Side-chain requirements of a nanobody directed against Ycf34

A surface that places exposed hydrocarbon beside charged groups poses a double problem, because a binder must bury the first without leaving the second stripped of water and unpaired. The site examined here, on Ycf34 from Prochlorococcus, was of this kind. All structures and mutational effects described below came from computation, and none from experiment.

The target sequence was: MCICINCKWVDRCKTYHDVEKNHKVEHLTSYPDVNAKNPLIHVSLVEEKNGNVSIEWDVRSCSSFYEEIGRWSKIKPGIQVPA

The starting nanobody sequence was: EVQLVESGGGLVQPGRSLTLSCAASGFISDDDVMGWYRQAPGKQRELVAAIFLRLTAYADSVKGRFTISRDNAKNSIYLQMNSLRPEDTALYYCALDKDDDNKPSYTSPDYWGQGTQVTVSS

Folding the sequences together gives this model.
């Protein structure tokens, strides 16, 4: 589970911007300007519905984390949070 | 076309360290995912560490002990392996998954190295 969706900086963070690119999802911003300190990212292989294998990236902790629960959902109301 | 060449494997005692290197030839984009995989006899190949843009990521089994890094000037990635355990014994592969706008996500790597053997034994 990615902690970034509950981080004040989610729509400015260069690390989360790279995560968005890796997952090929729409960016919250085109111009991220915050450098995260010491993000800890887990990687695993995930089997997709079509039988292909993909790589899942998950930010589990970060020294720059500033908790704002529901931050992502406030930016994108009514939209399901990305996995 | 890309070629990947691993080096740095060997026989070491438990608790010791090794550094693996992977030199790439050919075109590598920052949008490509590079990583280290390993396969022990009789087991499935597993992803150990990956690097993409500014992201570095690790499997739980190696977290805190292994560090992946990239030197763009040398077109190379590295795996620093500390506190090695017998269960880390495996053939270690460098791999590249090229970015493709027609793919819905990053998938199994397109290019693989020959592998370098790491053996951790008393």

Residues were numbered sequentially along each chain, without an antibody numbering scheme. The target's strands presented the hydrophobic I41, V43, L45, V53, I55 and W57, while a helical stretch and the adjoining loop carried the polar D18, K21, N22, H23 and K24. The binder's CDR2 spanned both regions, its framework lay against the strands, and its CDR3 reached target N22, K24 and V53. Each mutant was built on, and compared with, the best design so far, termed the baseline.

Mutation of S to I at position 108, in CDR3, likely favored complex formation by a large margin. Serine had offered only a backbone hydrogen bond to target V53, whereas isoleucine kept that bond and also packed against the valine. The added hydrophobic contact presumably outweighed the separation of binder Y106 from target K24. This mutant became the baseline.

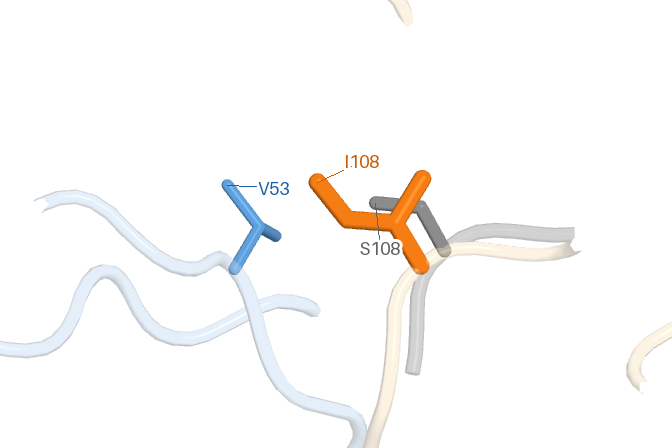
S to I at position 108, with the old side chain in gray, the new one in orange and target V53 in blue. Throughout, dashed lines are the polar contacts of just the one model drawn; the text follows the consensus of the predictions, so the two can differ.

Following mutation of A to V at position 57, in CDR2, predicted binding was greatly reduced. Valine met the same target residues as alanine, I41, V43 and W57, but binder Y58 lost its backbone hydrogen bonds to target I41 and V43, and binder L47 left target L45. The extra bulk may have held the two backbones apart.

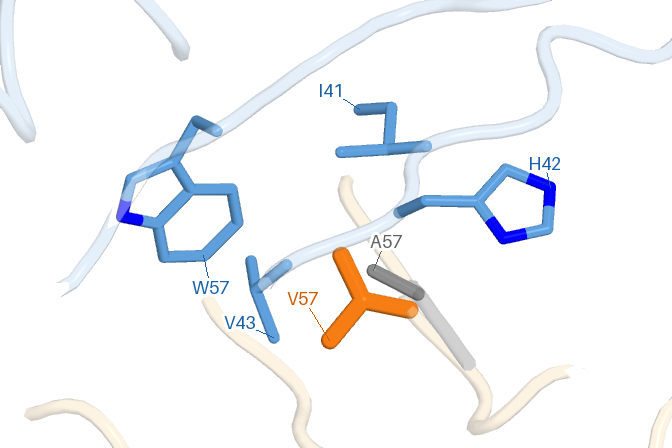
A to V at position 57, with target I41, H42, V43 and W57.

Mutation of Y to L at position 106, in CDR3, was a large loss for modelled binding. Tyrosine had hydrogen-bonded to target H23 and rested against H23, S54 and I55. Leucine kept a backbone bond to target I55 and contacted N22, I55, E56 and W57, but its side chain could form no hydrogen bond. Binder Y58 also lost its backbone pairing, and binder Y37 its contact with target L45, so the cost was probably spread across the interface.

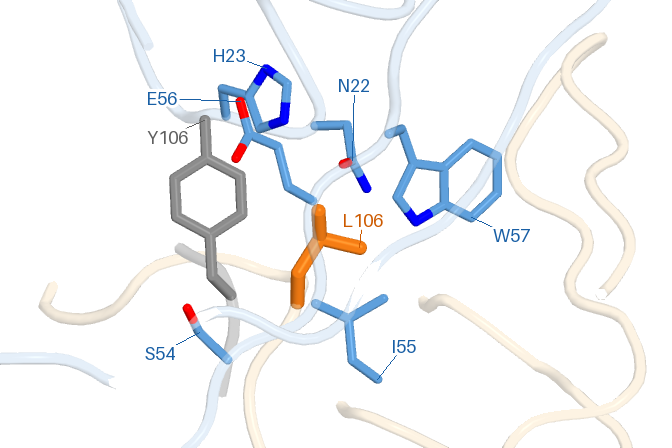
Y to L at position 106, with target N22, H23, S54, I55, E56 and W57.

Mutation of T to W at position 107, in CDR3, was predicted to impair binding severely. Threonine had only grazed target V53 and I55, and the mutant could not be placed reliably on the target. There may have been no room for an indole, although no contacts were available to confirm this.

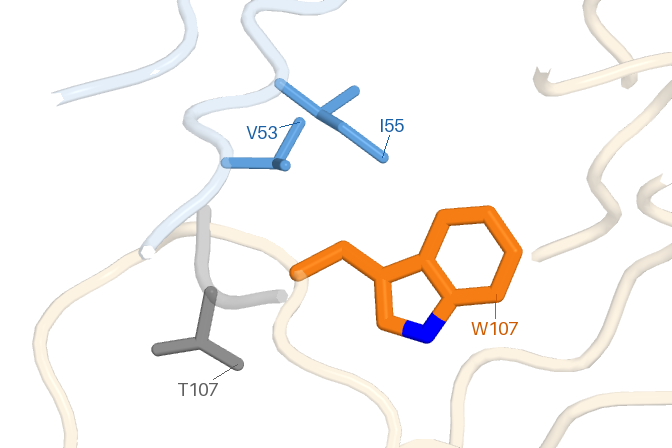
T to W at position 107, with target V53 and I55.

When A to W at position 50 and Y to F at position 58 were introduced into CDR2, the prediction was much looser binding. Tryptophan added target I55 to alanine's contact with target W57, but binder F52 lost its own hold on W57. Phenylalanine at position 58 merely brushed target V43, without the former backbone pairing, and binder D60 no longer packed against target H42. A new contact between binder S105 and target N22 evidently did not compensate, and the two mutations' shares could not be separated.

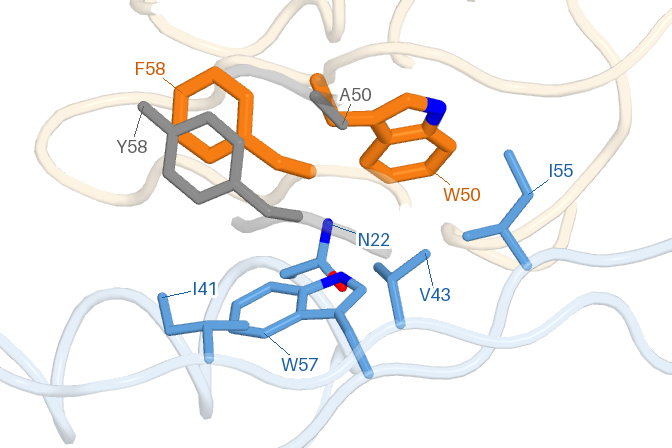
A to W at position 50 and Y to F at position 58, with target N22, I41, V43, I55 and W57.

Introducing F to S at position 52, in CDR2, with K to Q at position 103, in CDR3, gave a steep decline in expected binding. The phenyl ring had lain against target K21, N22 and W57, and the lysine had made a backbone hydrogen bond to target K24. No dependable arrangement of the complex emerged. Removal of the ring was a plausible cause, but it was not tested alone.

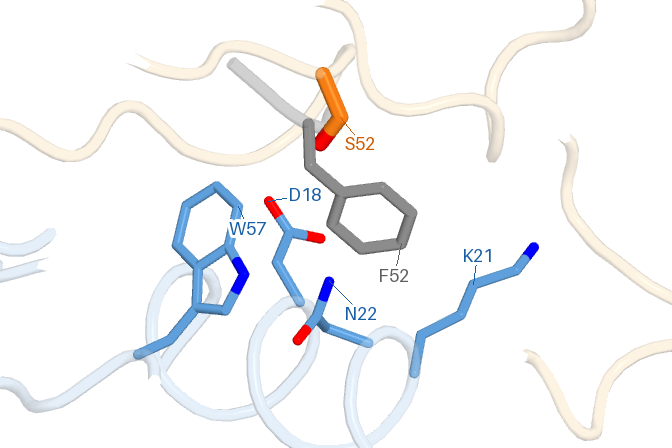
F to S at position 52, with the mutant superimposed on the earlier design's pose beside target D18, K21, N22 and W57.

Together, T to R at position 56, in CDR2, and D to P at position 101, in CDR3, likely favored complex formation. Arginine, like threonine, scarcely reached target I41, and proline made no persistent contact where aspartate had skimmed target K24. Elsewhere, binder V33 gained contact with target W57 and binder Y106 with target K24, while binder I108 lost its backbone bond. The benefit therefore seemed indirect, perhaps involving loop stiffness or altered charge, and could be credited to neither mutation alone. Both entered the baseline.

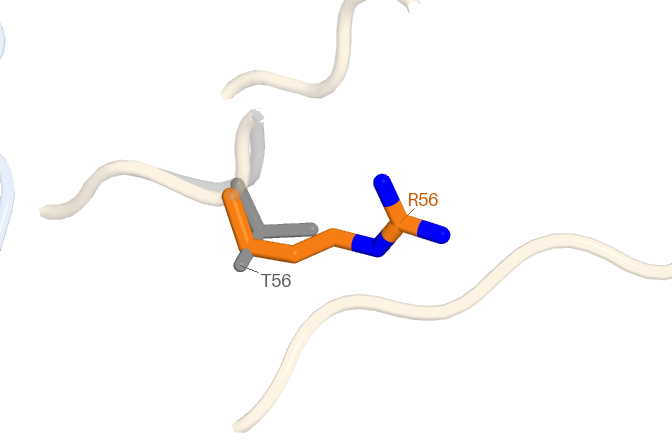
T to R at position 56, with no target residue near enough to be drawn.

Following mutation of K to T at position 103, predicted binding was essentially unaltered. Threonine preserved the hydrogen bond to target K24, as might be expected of a bond made through the backbone. The baseline kept its lysine.

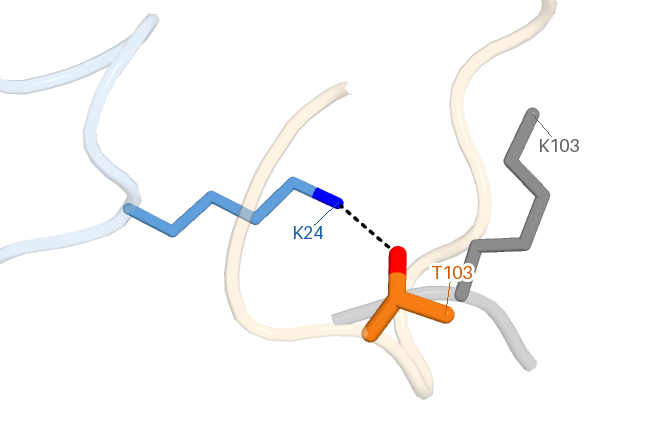
K to T at position 103, with target K24.

Mutation of K to S at position 103 was roughly binding-neutral in the model and was not adopted. The backbone bond to target K24 again survived, suggesting that neither the length nor the charge of lysine mattered much here.

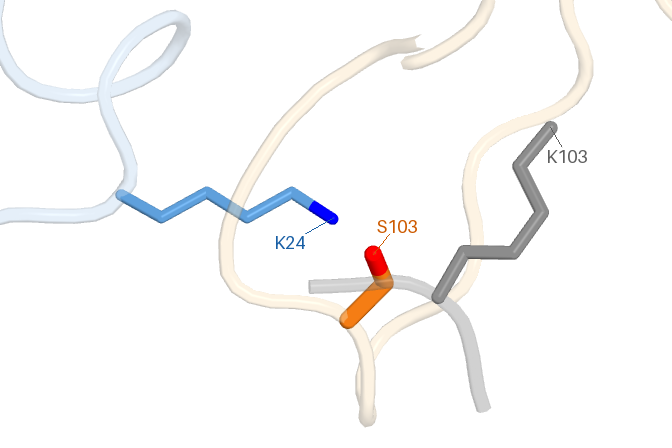
K to S at position 103, with target K24.

Mutation of A to L at position 59, in CDR2, was computed to impair binding. Both residues made only marginal contact with target H42 and V43. The larger side chain thus gained no packing, but the contacts did not explain why it fared worse.

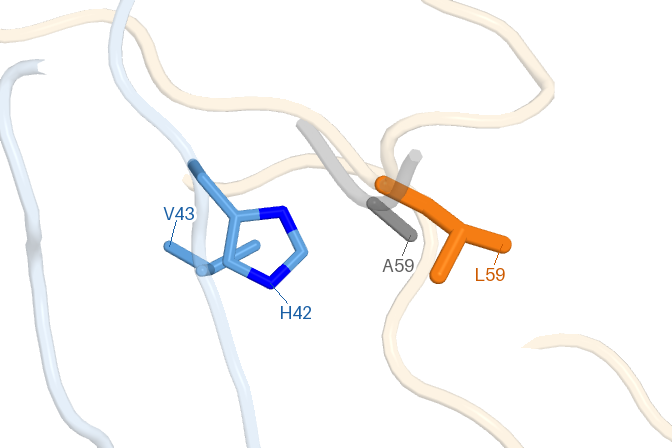
A to L at position 59, with target H42 and V43.

When A to F at position 50 was introduced, much looser binding was predicted. The ring lay against target V43 and I55 instead of target W57, which also lost its contacts with binder V33, F52 and A57. Alanine's small size apparently allowed these residues to gather around the target's indole, an arrangement worth more than the new hydrophobic contacts.

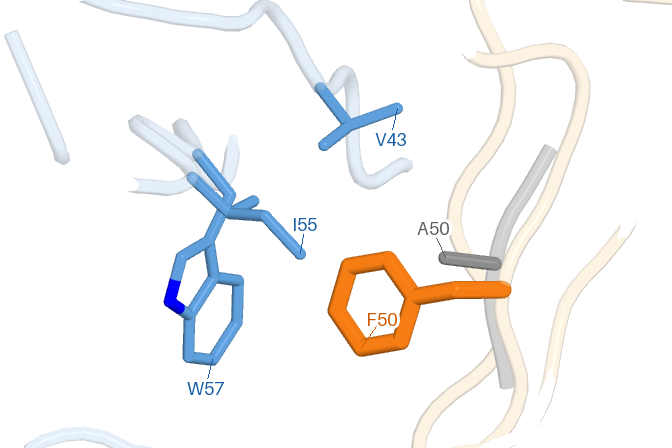
A to F at position 50, with target V43, I55 and W57.

Introducing F to W at position 52 and L to V at position 53, both in CDR2, produced a sharp decline in modelled binding. In the baseline, the phenylalanine had bridged target K21, N22 and W57, and the leucine had leaned on target D18. The mutant adopted no trustworthy binding mode, so it remained unclear whether the larger ring, the shorter branched residue or both were responsible.

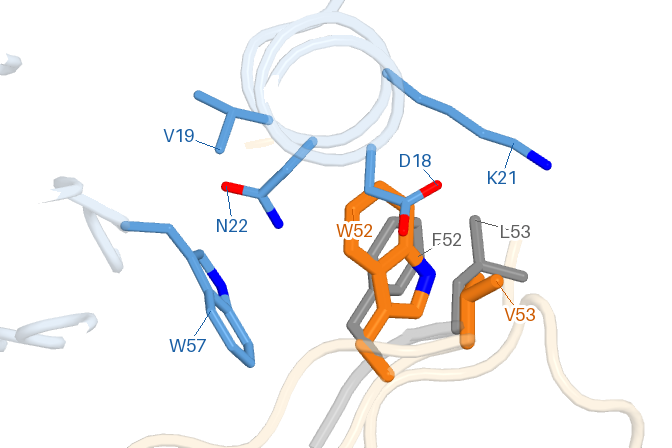
F to W at position 52 and L to V at position 53, with target D18, V19, K21, N22 and W57.

The combination of F to Y at position 52 and R to N at position 54 likely disfavored complex formation. Tyrosine kept the ring's contacts with target K21, N22 and W57. Arginine, however, had lain along target K14 and D18, forming a salt bridge and a backbone hydrogen bond with the latter, which asparagine hardly touched. Binder V33 also left target W57, and binder Y106 left target K24. Loss of the charge pair was the simplest explanation, though the added hydroxyl could have contributed.

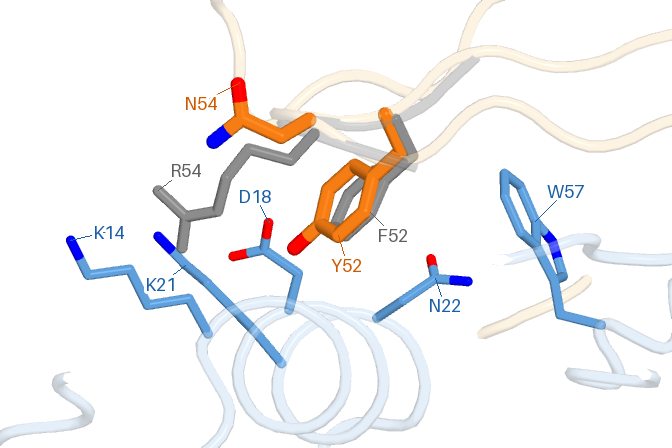
F to Y at position 52 and R to N at position 54, with target K14, D18, K21, N22 and W57.

Following mutation of A to F at position 59, computed binding was reduced. Like alanine, the ring only skirted target H42 and V43. Binder I108 regained its backbone bond, and binder K63 no longer sat near the like-charged target R60, but framework residues Y37 and L47 lost contact with target L45 and I55, respectively. As with leucine, added bulk here seemed to bring a cost without any packing of its own.

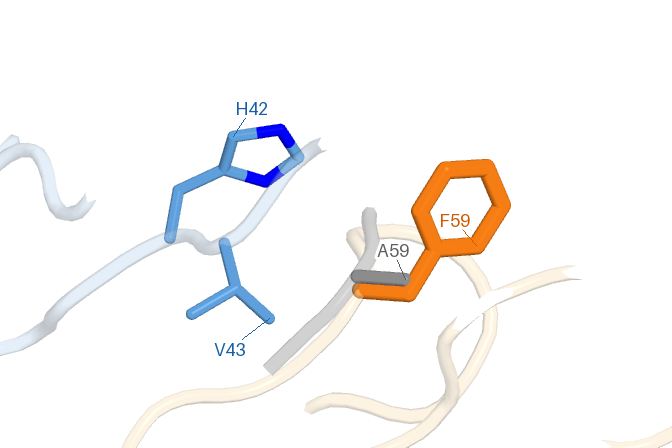
A to F at position 59, with target H42 and V43.

Mutation of Y to N at position 106 was a predicted gain for binding. In this baseline, tyrosine had rested on target N22 and K24. Asparagine retained the backbone bond to target I55, packed against that residue and hydrogen-bonded to target W57. Binder S105 settled against target H23 and K24, although binder D99 lost its salt bridge to K24. Given the earlier result with leucine, the advantage probably lay in the polar amide more than in smaller size alone. The mutation was carried forward.

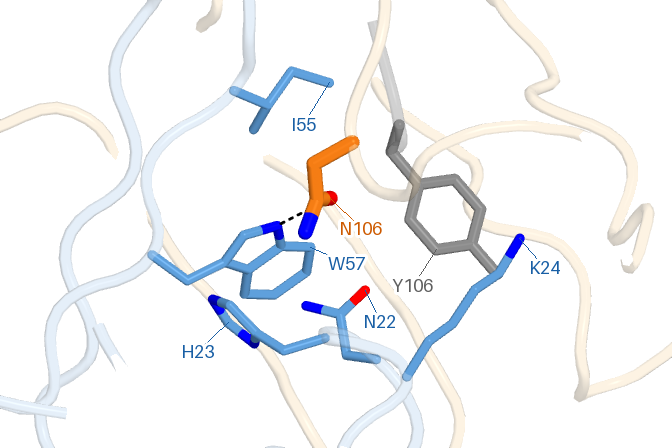
Y to N at position 106, with target N22, H23, K24, I55 and W57.

Mutation of L to I at position 55, in CDR2, was expected to impair binding. Leucine had fitted among target T15, D18, V19, I41 and W57. Its isomer kept all but T15, and binder F52 drew away from target W57. Branching closer to the backbone apparently suited this junction of helix and strands less well.

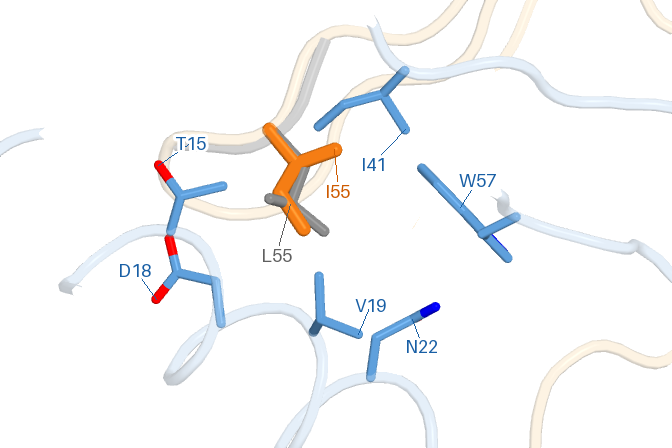
L to I at binder position 55, with target T15, D18, V19, N22, I41 and W57.

When A to R at position 50 was introduced, the model indicated looser binding. Arginine contacted target I55 in place of W57, and binder L47 gained contact with target S44. Binder F52 again parted from target W57, as it had with every larger residue tried at position 50, which pointed to size as the common difficulty.

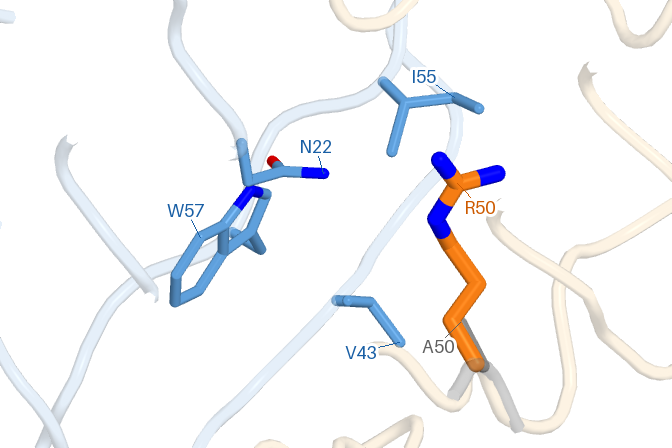
A to R at position 50, with target N22, V43, I55 and W57.

Introducing K to F at position 98 and N to W at position 106, both in CDR3, brought a large decline in predicted binding. Neither residue at position 98 engaged the target consistently. Tryptophan kept the interactions with target I55 and both packed against target N22 and bonded to its backbone, while binder L53 gained target K21. However, the hydrogen bond to target W57 disappeared, as did the contacts of binder S105 with target H23 and K24. These losses suggested crowding at position 106, without excluding an effect of position 98.

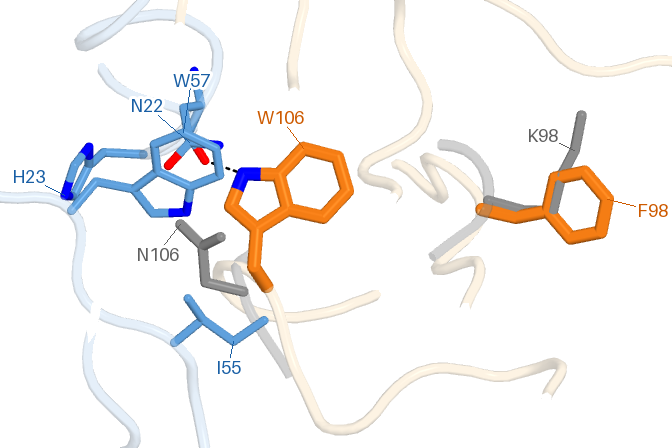
N to W at position 106 and K to F at position 98, with target N22, H23, I55 and W57.

Mutation of I to V at position 51, in CDR2, likely left complex formation unaffected. Both residues made only glancing contact with target W57, so the deleted carbon presumably contributed little. The baseline was retained.

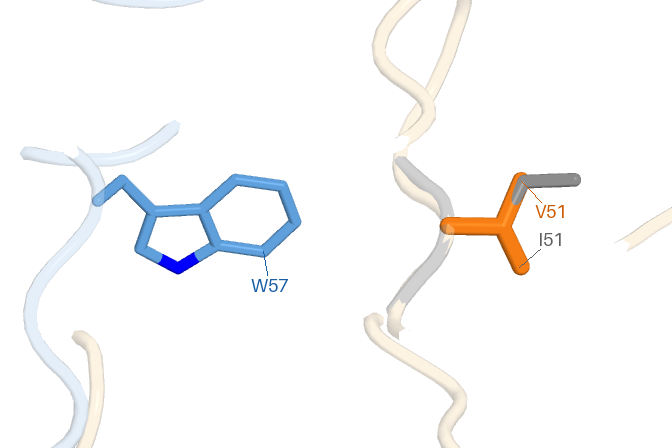
I to V at position 51, with target W57.

The best design overall combined S to I at position 108, T to R at position 56, D to P at position 101 and Y to N at position 106. It was predicted to bind far better than the starting nanobody, and its interface was modelled with confidence.

Its sequence was: EVQLVESGGGLVQPGRSLTLSCAASGFISDDDVMGWYRQAPGKQRELVAAIFLRLRAYADSVKGRFTISRDNAKNSIYLQMNSLRPEDTALYYCALDKDDPNKPSNTIPDYWGQGTQVTVSS

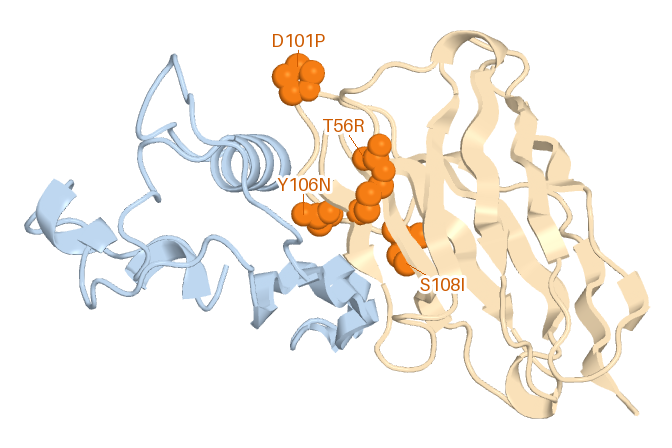
The whole final complex, with the target in pale blue, the binder in pale orange and the side chains that differ from the start as orange spheres.

Taken together, the predictions favored a binder whose CDR2 fitted closely around target W57, with alanine at positions 50 and 57, phenylalanine at 52 and leucine at 55. On either side, binder R54 paired with target D18 and the backbone of binder Y58 with target I41 and V43, while framework Y37 and L47 covered the hydrophobic strands. In CDR3, they favored a hydrophobic side chain at position 108 against target V53 and a compact amide at 106 able to hydrogen-bond to target W57. Binder R56 and P101 were supported only as a pair, and positions 51 and 103 tolerated the smaller residues tried singly. The changes to avoid were added bulk at binder positions 50, 57, 59 and 107, altered branching at 55, leucine at 106 and, on the weaker evidence of double mutants, tryptophan at 106 or replacement of F52 or R54.